The target is the C-terminal domain of a peptidase M1 alanyl aminopeptidase from Halothiobacillaceae. Its binding site is a helical surface where small and hydrophobic residues lie among lysines and arginine. The binder is a nanobody, numbered sequentially along its chain rather than by an antibody convention. Every structure here is a prediction, and every statement about binding is inferred from those predictions, never measured.

Target sequence: MLTAFEARWRHDPLVMDKWFALQAQRSDENALARVMALMEHPTFSIKNPNRVRALIGSFARINPLRFHDSSGSGYQWLADRIIELDAMNPQIAARMASVFNTWKRFDGNRAALMRGALKKIHDRPDCSADLAEITGKALGH

Starting nanobody: QVQLQESGGGLVQAGGSLRLSCAASGNIQNLLWIGWYRQAPGKEREFVAAIFGDGFLFYADSVKGRFTISRDNAKNTVYLQMNSLKPEDTAVYYCASSNGLYWGQGTQVTVSS

Predicted starting complex, target first:
Amino acid sequence: MLTAFEARWRHDPLVMDKWFALQAQRSDENALARVMALMEHPTFSIKNPNRVRALIGSFARINPLRFHDSSGSGYQWLADRIIELDAMNPQIAARMASVFNTWKRFDGNRAALMRGALKKIHDRPDCSADLAEITGKALGH
Amino acid sequence: QVQLQESGGGLVQAGGSLRLSCAASGNIQNLLWIGWYRQAPGKEREFVAAIFGDGFLFYADSVKGRFTISRDNAKNTVYLQMNSLKPEDTAVYYCASSNGLYWGQGTQVTVSS
Repeated sequence: MLTAFEARWRHDPLVMDKWFALQAQRSDENALARVMALMEHPTFSIKNPNRVRALIGSFARINPLRFHDSSGSGYQWLADRIIELDAMNPQIAARMASVFNTWKRFDGNRAALMRGALKKIHDRPDCSADLAEITGKALGH
Repeated sequence: QVQLQESGGGLVQAGGSLRLSCAASGNIQNLLWIGWYRQAPGKEREFVAAIFGDGFLFYADSVKGRFTISRDNAKNTVYLQMNSLKPEDTAVYYCASSNGLYWGQGTQVTVSS
């Protein structure tokens, strides 16, 4: 169990959104593992756009030290979440995918890994029109 | 279920050349890119070069102008042509694919001064 915090605050969505965002921003070496574990938290739902932005969005946009780990694990994890989101809410998926728009500004390793994540998302036959548009523009199509 | 096998490593004098090969086998239809990483003793693994199925290329700054990555789709093989080799290029070279999910066993490159 993550905390007694859930028992105290589980009924206040604004407090819970902020709590998830703060957990996603902690930049210690366990950051991705913590974010992955928090997706199993009882108050997290990938169908809740505010909770998706708080947890997944904050990690991708506000934790650059760990999201841009040289292994590419953050990029692959985010790509898989975007694919899941695309089946439910293509507009949110497309917004999350725009994190990859700046891939050309990175070193060769990270740029290759981010481009790989973009192609993984884009080249799917069931990619939504919204997501295909955003990822296609990022790839220079 | 993808296998990558490196070859072409060896001992070479500074200023010399080597060509590494990475043969891919197994269920390779979904490979997005194949690349090279290297690891010198006591150092972290570092990126060298990558090539995508559509021909898009990436190089580390330390090897640009000296190394060339290419692929032969008929043979499912990616090549790393290494020219103007320096002692700093001494490392085990690994072939890797699809965001690092598949790795070869490595091939030793030793550049003597």

At the start, the nanobody's CDR2 covers much of the site. Its F52, F56 and F58 lie over the target surface from W103 to K119, while its D54 pairs with the target's R115 and K119. In CDR1, L32 meets the target's K120 and W33 meets L113. Framework residue F47 rests on the target's G108 and N109, framework Y37 hydrogen-bonds to N109, and N99 of CDR3 touches the target's Q76 and L113.

Mutations are always in the nanobody, and the residues they contact belong to the target. Each round modifies the template, meaning the best design so far, and is judged against it.

Round 1 makes Y59F, removing the hydroxyl from a CDR2 tyrosine that only grazes G108. Predicted binding is essentially unchanged, and the template stays. The phenylalanine grazes G108 in the same way, so the hydroxyl probably contributes little at this edge of the interface.

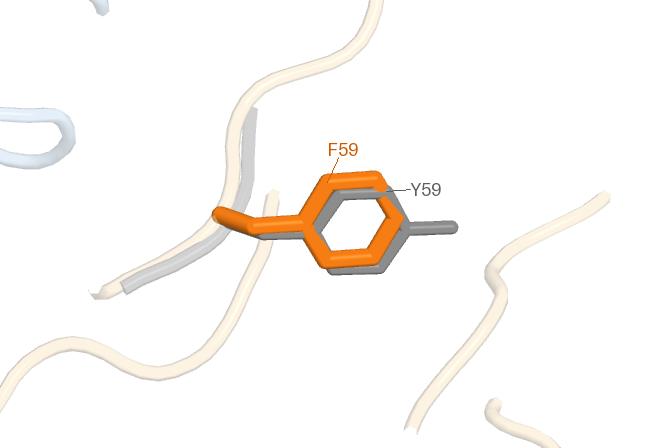
Y59F is shown with no target residue near enough to draw; close-ups use gray for the old side chain, orange for the new and blue for target residues. In every panel, a dashed line is a polar contact in that particular model; the text goes by what most predictions agree on, which may be fewer bonds.

Round 2 combines D54M, F56H and Y59V in CDR2. D54 forms salt bridges with R115 and K119, F56 lies against W103 and R115, and Y59 brushes G108. The combination is predicted to impair binding severely and is dropped. The model cannot place this variant on the target with confidence. Losing a negative charge beside basic residues is a plausible cause, but the three mutations cannot be separated.

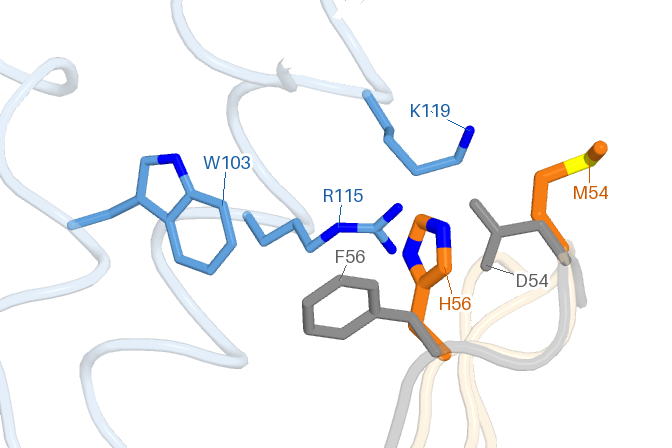
F56H and D54M are overlaid on the template's pose, beside the target's W103, R115 and K119.

In round 3, F58M replaces a CDR2 ring that contacts W103, A111, A112 and R115. This is expected to hurt badly, so F58 stays. No reliable pose emerges. Methionine is hydrophobic too, which suggests that shape matters here and that a long, flexible chain fills the space poorly.

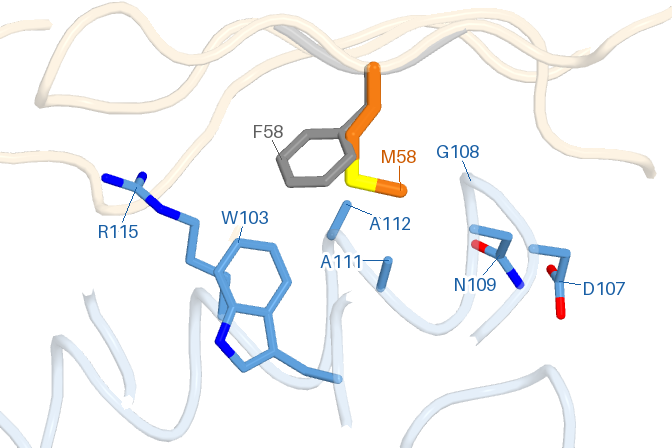
F58M is overlaid on the template's pose, near the target's W103, G108, A111, A112 and R115.

Round 4 tests L32I, at the CDR1 leucine that leans on K120. The mutation is predicted to improve binding greatly, and it enters the template. Isoleucine touches K119 as well as K120. A lysine is charged only at its tip, and its hydrocarbon stem offers a surface for hydrophobic packing. Moving the branch closer to the backbone probably fits the side chain better against these stems.

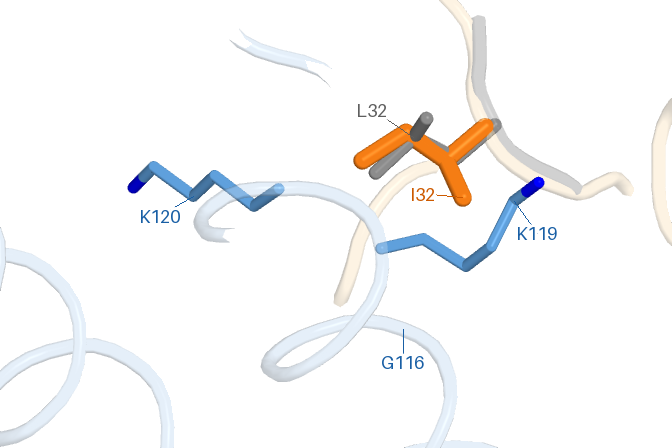
L32I appears with the target's G116, K119 and K120.

Round 5 makes I32R, replacing the isoleucine that lies against K119 and K120. A large loss of binding is predicted, and the template keeps I32. The arginine variant has no dependable pose. A likely reason is that it brings a positive charge up to the lysines while giving up compact hydrophobic packing.

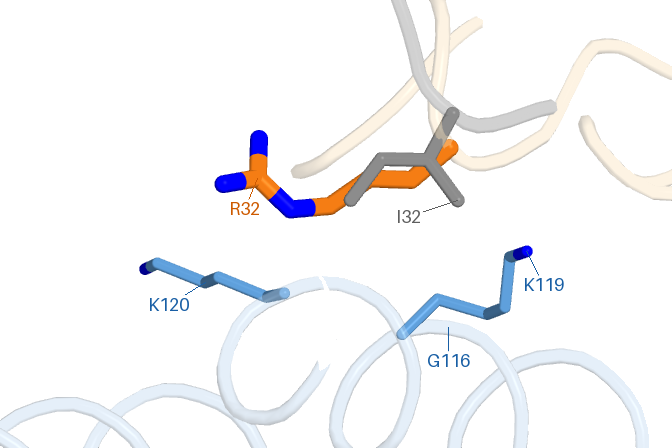
I32R is overlaid on the template's pose, next to the target's G116, K119 and K120.

Round 6 tries F58V, at the ring that covers W103, A111, A112 and R115. The mutation is expected to help and is carried forward. Valine sits on G108 and A112, and contacts appear elsewhere: I32 reaches G116, F47 reaches A112, and W33 hydrogen-bonds to the backbone of A112. Glycine and alanine leave the helix surface exposed, so a short, rigid side chain may let the whole nanobody settle closer, in a way the longer methionine would not.

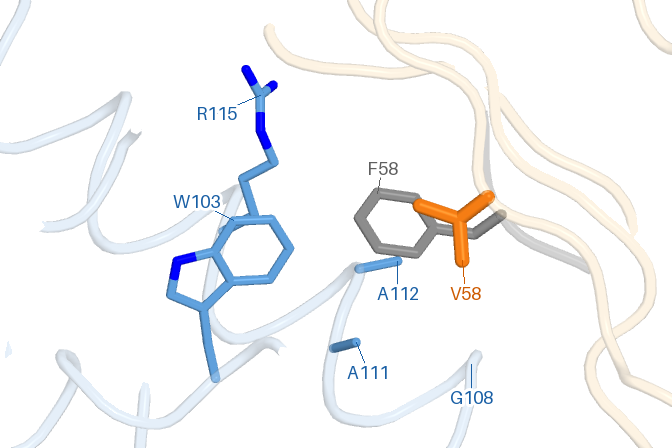
F58V is shown among the target's W103, G108, A111, A112 and R115.

Round 7 brings together I32P, D54A and F56N. In the template, I32 touches G116, K119 and K120, D54 pairs with R115 and K119, and F56 covers W103 and R115. These mutations are predicted to impair binding sharply, and none is kept. The variant's placement is uncertain. Proline constrains the loop, alanine removes the charge and asparagine removes the ring, and any of these could be responsible.

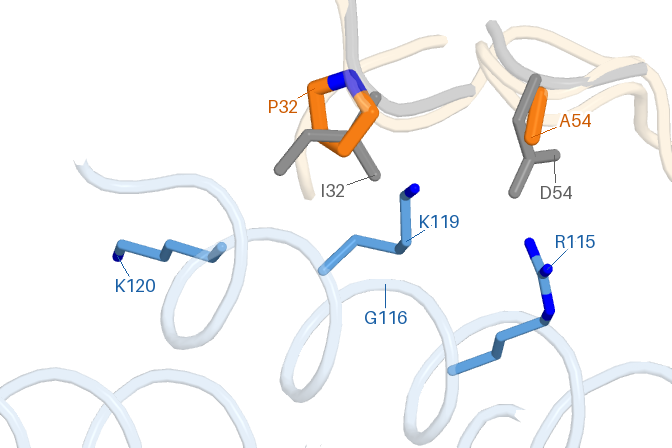
I32P and D54A are overlaid on the template's pose, with the target's R115, G116, K119 and K120.

Round 8 combines I32Q, F52V and Y59F. I32 rests on G116, K119 and K120, F52 spans A112, R115, G116 and K119, and Y59 skims G108. The set is expected to hurt a great deal and is discarded. No convincing complex forms in the model. Since Y59F alone made little difference earlier, suspicion falls on the polar glutamine, the smaller valine, or both.

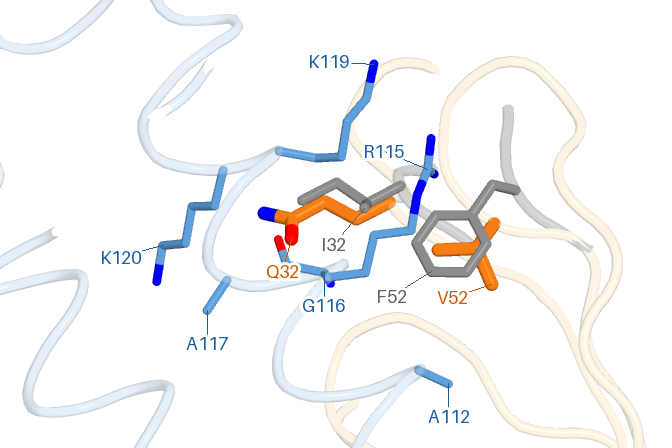
F52V and I32Q are overlaid on the template's pose, near the target's A112, R115, G116, K119 and K120.

In round 9, F52Y adds a hydroxyl to the ring lying over A112, R115, G116 and K119. It is predicted to impair binding heavily, so phenylalanine remains. The model finds no trustworthy pose. The ring probably fits so closely against the helix that a hydroxyl has neither room nor a hydrogen-bond partner.

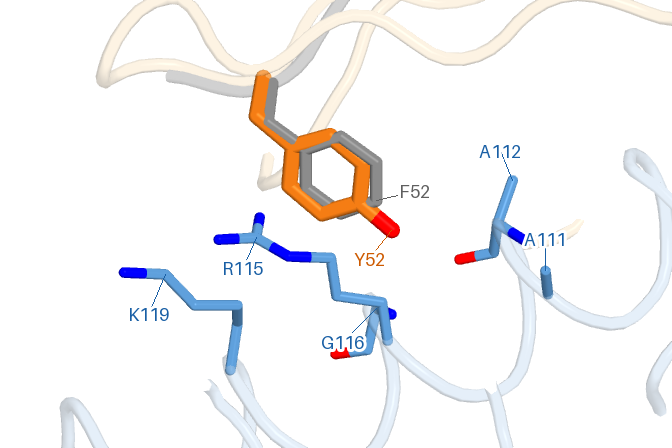
F52Y is overlaid on the template's pose, against the target's A111, A112, R115, G116 and K119.

Round 10 makes F52H, exchanging that same ring over A112, R115, G116 and K119 for a smaller, polar one. This too is expected to hurt severely, and the template is unchanged. Again the pose is unreliable. Tyrosine and histidine both keep an aromatic ring and add polarity, so the position appears to need a fully nonpolar one.

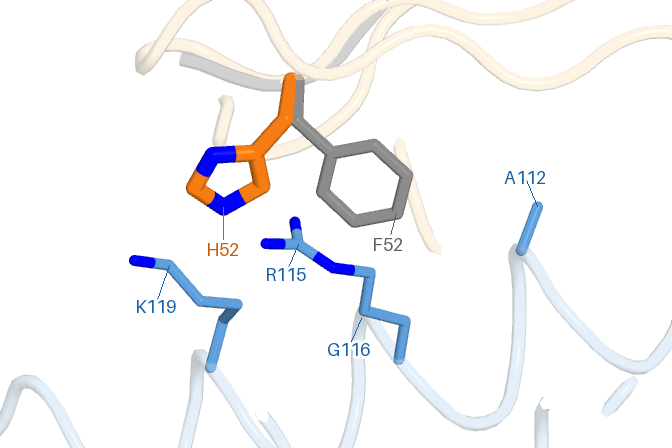
F52H is overlaid on the template's pose, facing the target's A112, R115, G116 and K119.

Round 11 combines W33F, G53N and F56Y. W33 touches L113 and hydrogen-bonds to the backbone of A112, G53 has no steady target contact, and F56 lies on W103 and R115. Together they are predicted to improve binding, and all three join the template. F33 nestles against A112, L113 and G116, N53 hydrogen-bonds to K119, and Y56 keeps the contacts with W103 and R115. The bond from W33 is gone, as is the one between the nanobody's Y37 and N109. Better nonpolar packing and a new partner for the lysine may outweigh these losses, though no single mutation can take the credit.

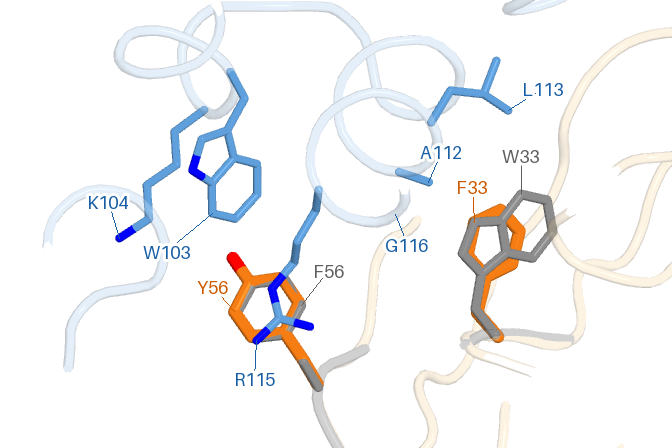
W33F and F56Y are shown with the target's W103, K104, A112, L113, R115 and G116.

Round 12 tests I32H, F52Y and Y59L. I32 now contacts K119 and K120, F52 contacts A112, R115 and K119, and Y59 only just reaches G108. The prediction is for greatly impaired binding, and the variant is set aside. It cannot be positioned with confidence. F52Y was damaging alone and may be sufficient here, so we learn little about the other two.

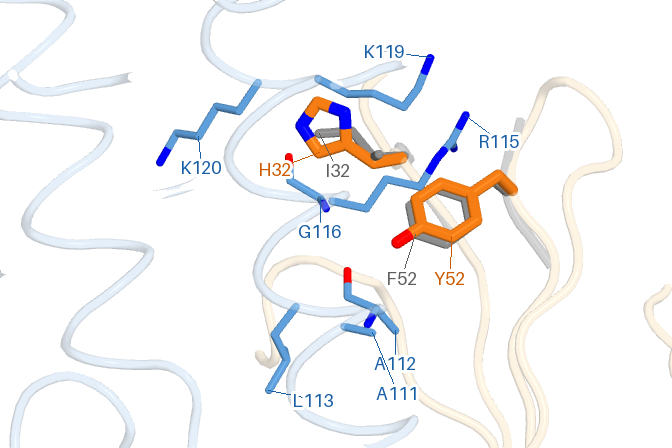
F52Y and I32H are overlaid on the template's pose, alongside the target's A112, R115, G116, K119 and K120.

Round 13 makes Y56L, replacing the tyrosine that rests on W103 and R115. The mutation is expected to hurt, and Y56 is retained. Leucine touches the same residues, so the contacts alone do not explain the loss. A flat aromatic face probably suits tryptophan and arginine better, since it allows ring-to-ring and cation–π interactions that leucine cannot make.

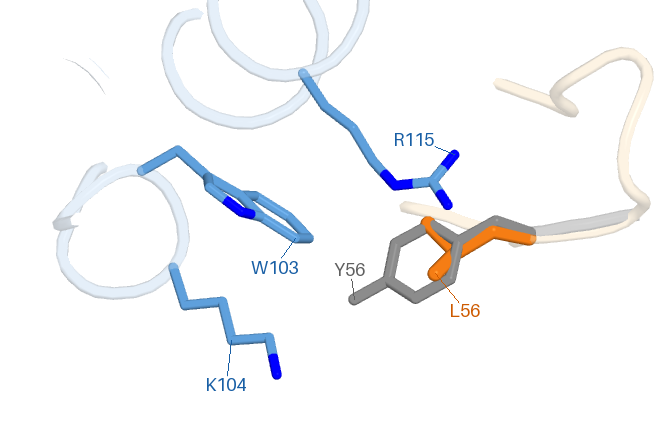
Y56L appears beside the target's W103, K104 and R115.

In round 14, V58W puts a large ring system where valine sits on G108 and A112. It is predicted to impair binding strongly, and valine stays. Tryptophan reaches W103, K104, G108, A111 and A112 and hydrogen-bonds to the backbone of G108, while Y37 regains its bond to N109. However, F33 loses G116 and F52 loses K119. The extra bulk seems to lever the nanobody away from the other end of the site, so more contacts at one position need not make a better interface.

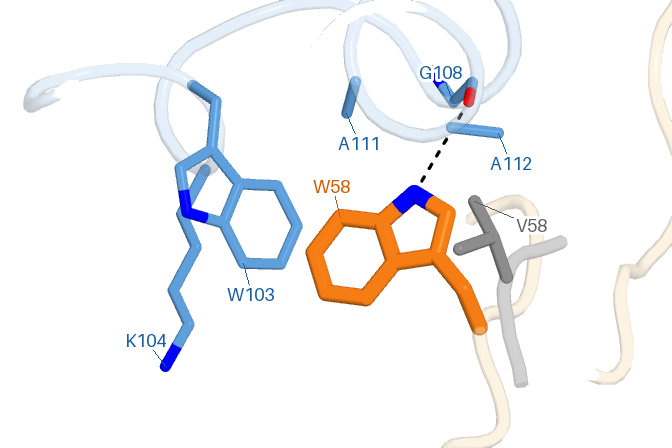
V58W is shown with the target's W103, K104, G108, A111 and A112.

Round 15 combines F33W, Y56A and V58L. F33 touches A112, L113 and G116, Y56 touches W103 and R115, and V58 touches G108 and A112. The trio is expected to hurt and is not adopted. W33 keeps only A112, A56 scarcely reaches R115, and L58 contacts W103, A111 and A112. Y37 packs against N109 and hydrogen-bonds to it, but F52 again loses K119. Both the missing ring at 56 and the added bulk at 33 and 58 could contribute.

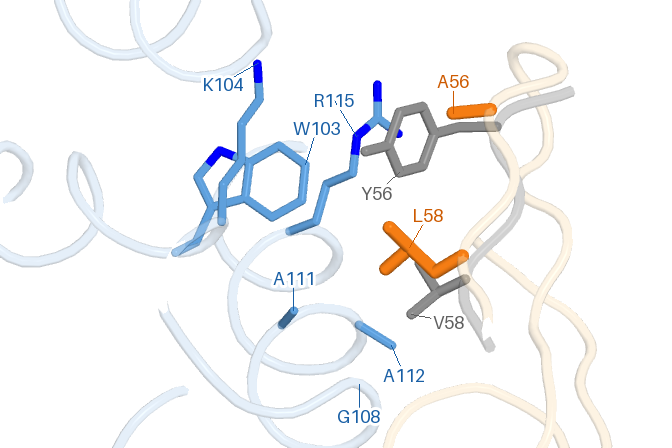
V58L and Y56A are shown near the target's W103, K104, G108, A111, A112 and R115.

Round 16 tries V58H, at the valine over G108 and A112. Histidine is predicted to impair binding, so the template stands. It hydrogen-bonds to the backbone of G108 and packs against G108, A111 and A112, yet F52 parts from K119 once more. That loss accompanies tryptophan, leucine and histidine at 58, which suggests that a larger residue here shifts the rest of CDR2.

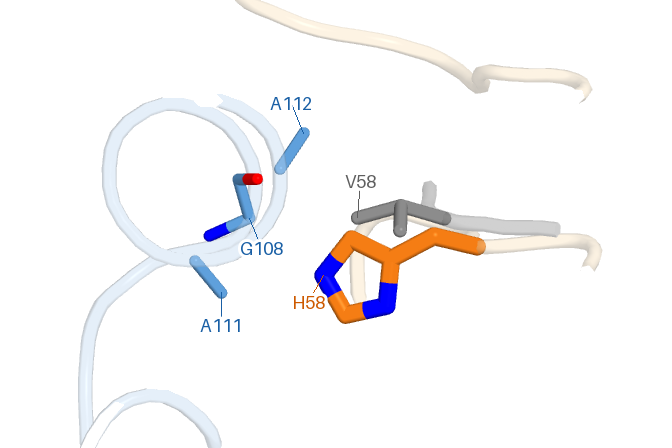
V58H appears with the target's G108, A111 and A112.

Round 17 makes I32G, F52I and Y56H. I32 lies along K119 and K120, F52 covers A112, R115 and K119, and Y56 meets W103 and R115. The combination is expected to hurt considerably and is rejected. The model gives no credible pose. Packing is probably weakened in several places at once, and the share of each mutation is unknown.

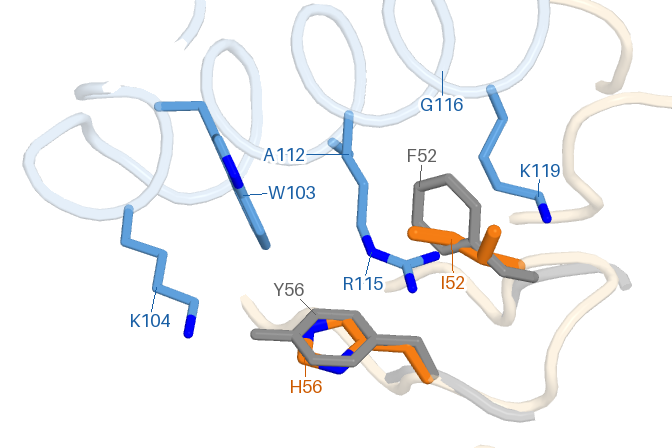
F52I and Y56H are overlaid on the template's pose, by the target's W103, A112, R115, G116 and K119.

Round 18 tests I32W, enlarging the side chain that contacts K119 and K120. The mutation is predicted to impair binding, and isoleucine is kept. Tryptophan holds on to both lysines and extends to D123, and F52 gains G116. Meanwhile F33 loses G116 and N53 loses its hydrogen bond to K119. The large ring probably displaces neighbouring residues from their better positions.

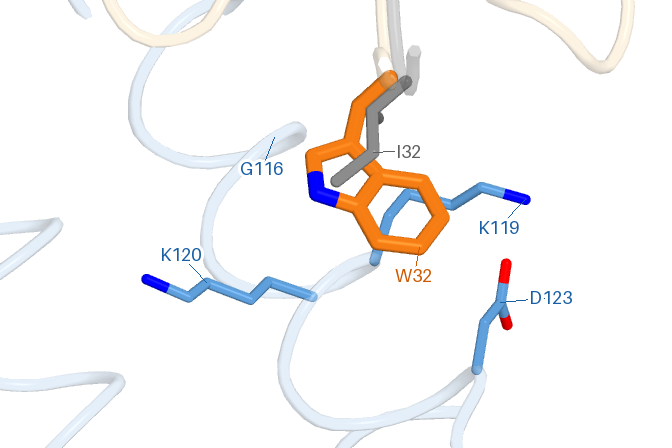
I32W is shown with the target's G116, K119, K120 and D123.

The best design overall is the template from round 11, which carries L32I, W33F, G53N, F56Y and F58V. Its interface is modelled with confidence, and it is predicted to bind far better than the starting nanobody.

Final nanobody: QVQLQESGGGLVQAGGSLRLSCAASGNIQNLIFIGWYRQAPGKEREFVAAIFNDGYLVYADSVKGRFTISRDNAKNTVYLQMNSLKPEDTAVYYCASSNGLYWGQGTQVTVSS

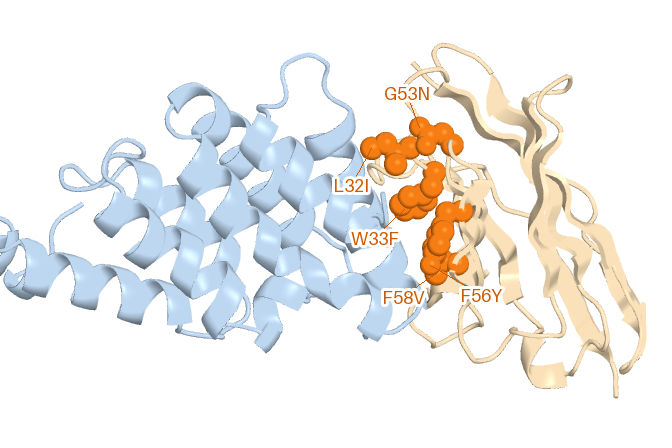
The whole final complex has the target in pale blue, the nanobody in pale orange, and side chains that differ from the start as orange spheres.

For this target, the predictions favor close nonpolar packing along the helix, with polar partners for its basic side chains. Nanobody position 52 is best served by phenylalanine, over the target's A112, R115 and K119. Position 32 favors isoleucine against the stems of K119 and K120, position 58 a compact valine over G108 and A112, and position 56 an aromatic ring against W103 and R115. Framework F47 adds packing on G108, N109 and A112.

The favored design also has F33 on the target's A112, L113 and G116, N53 bonded to K119, and D54 paired with R115 and K119, although none of these positions was changed alone. The predictions argue against polar rings at 52, positive charge or bulk at 32, leucine in place of the ring at 56, and long or bulky side chains at 58, even when they bring new contacts.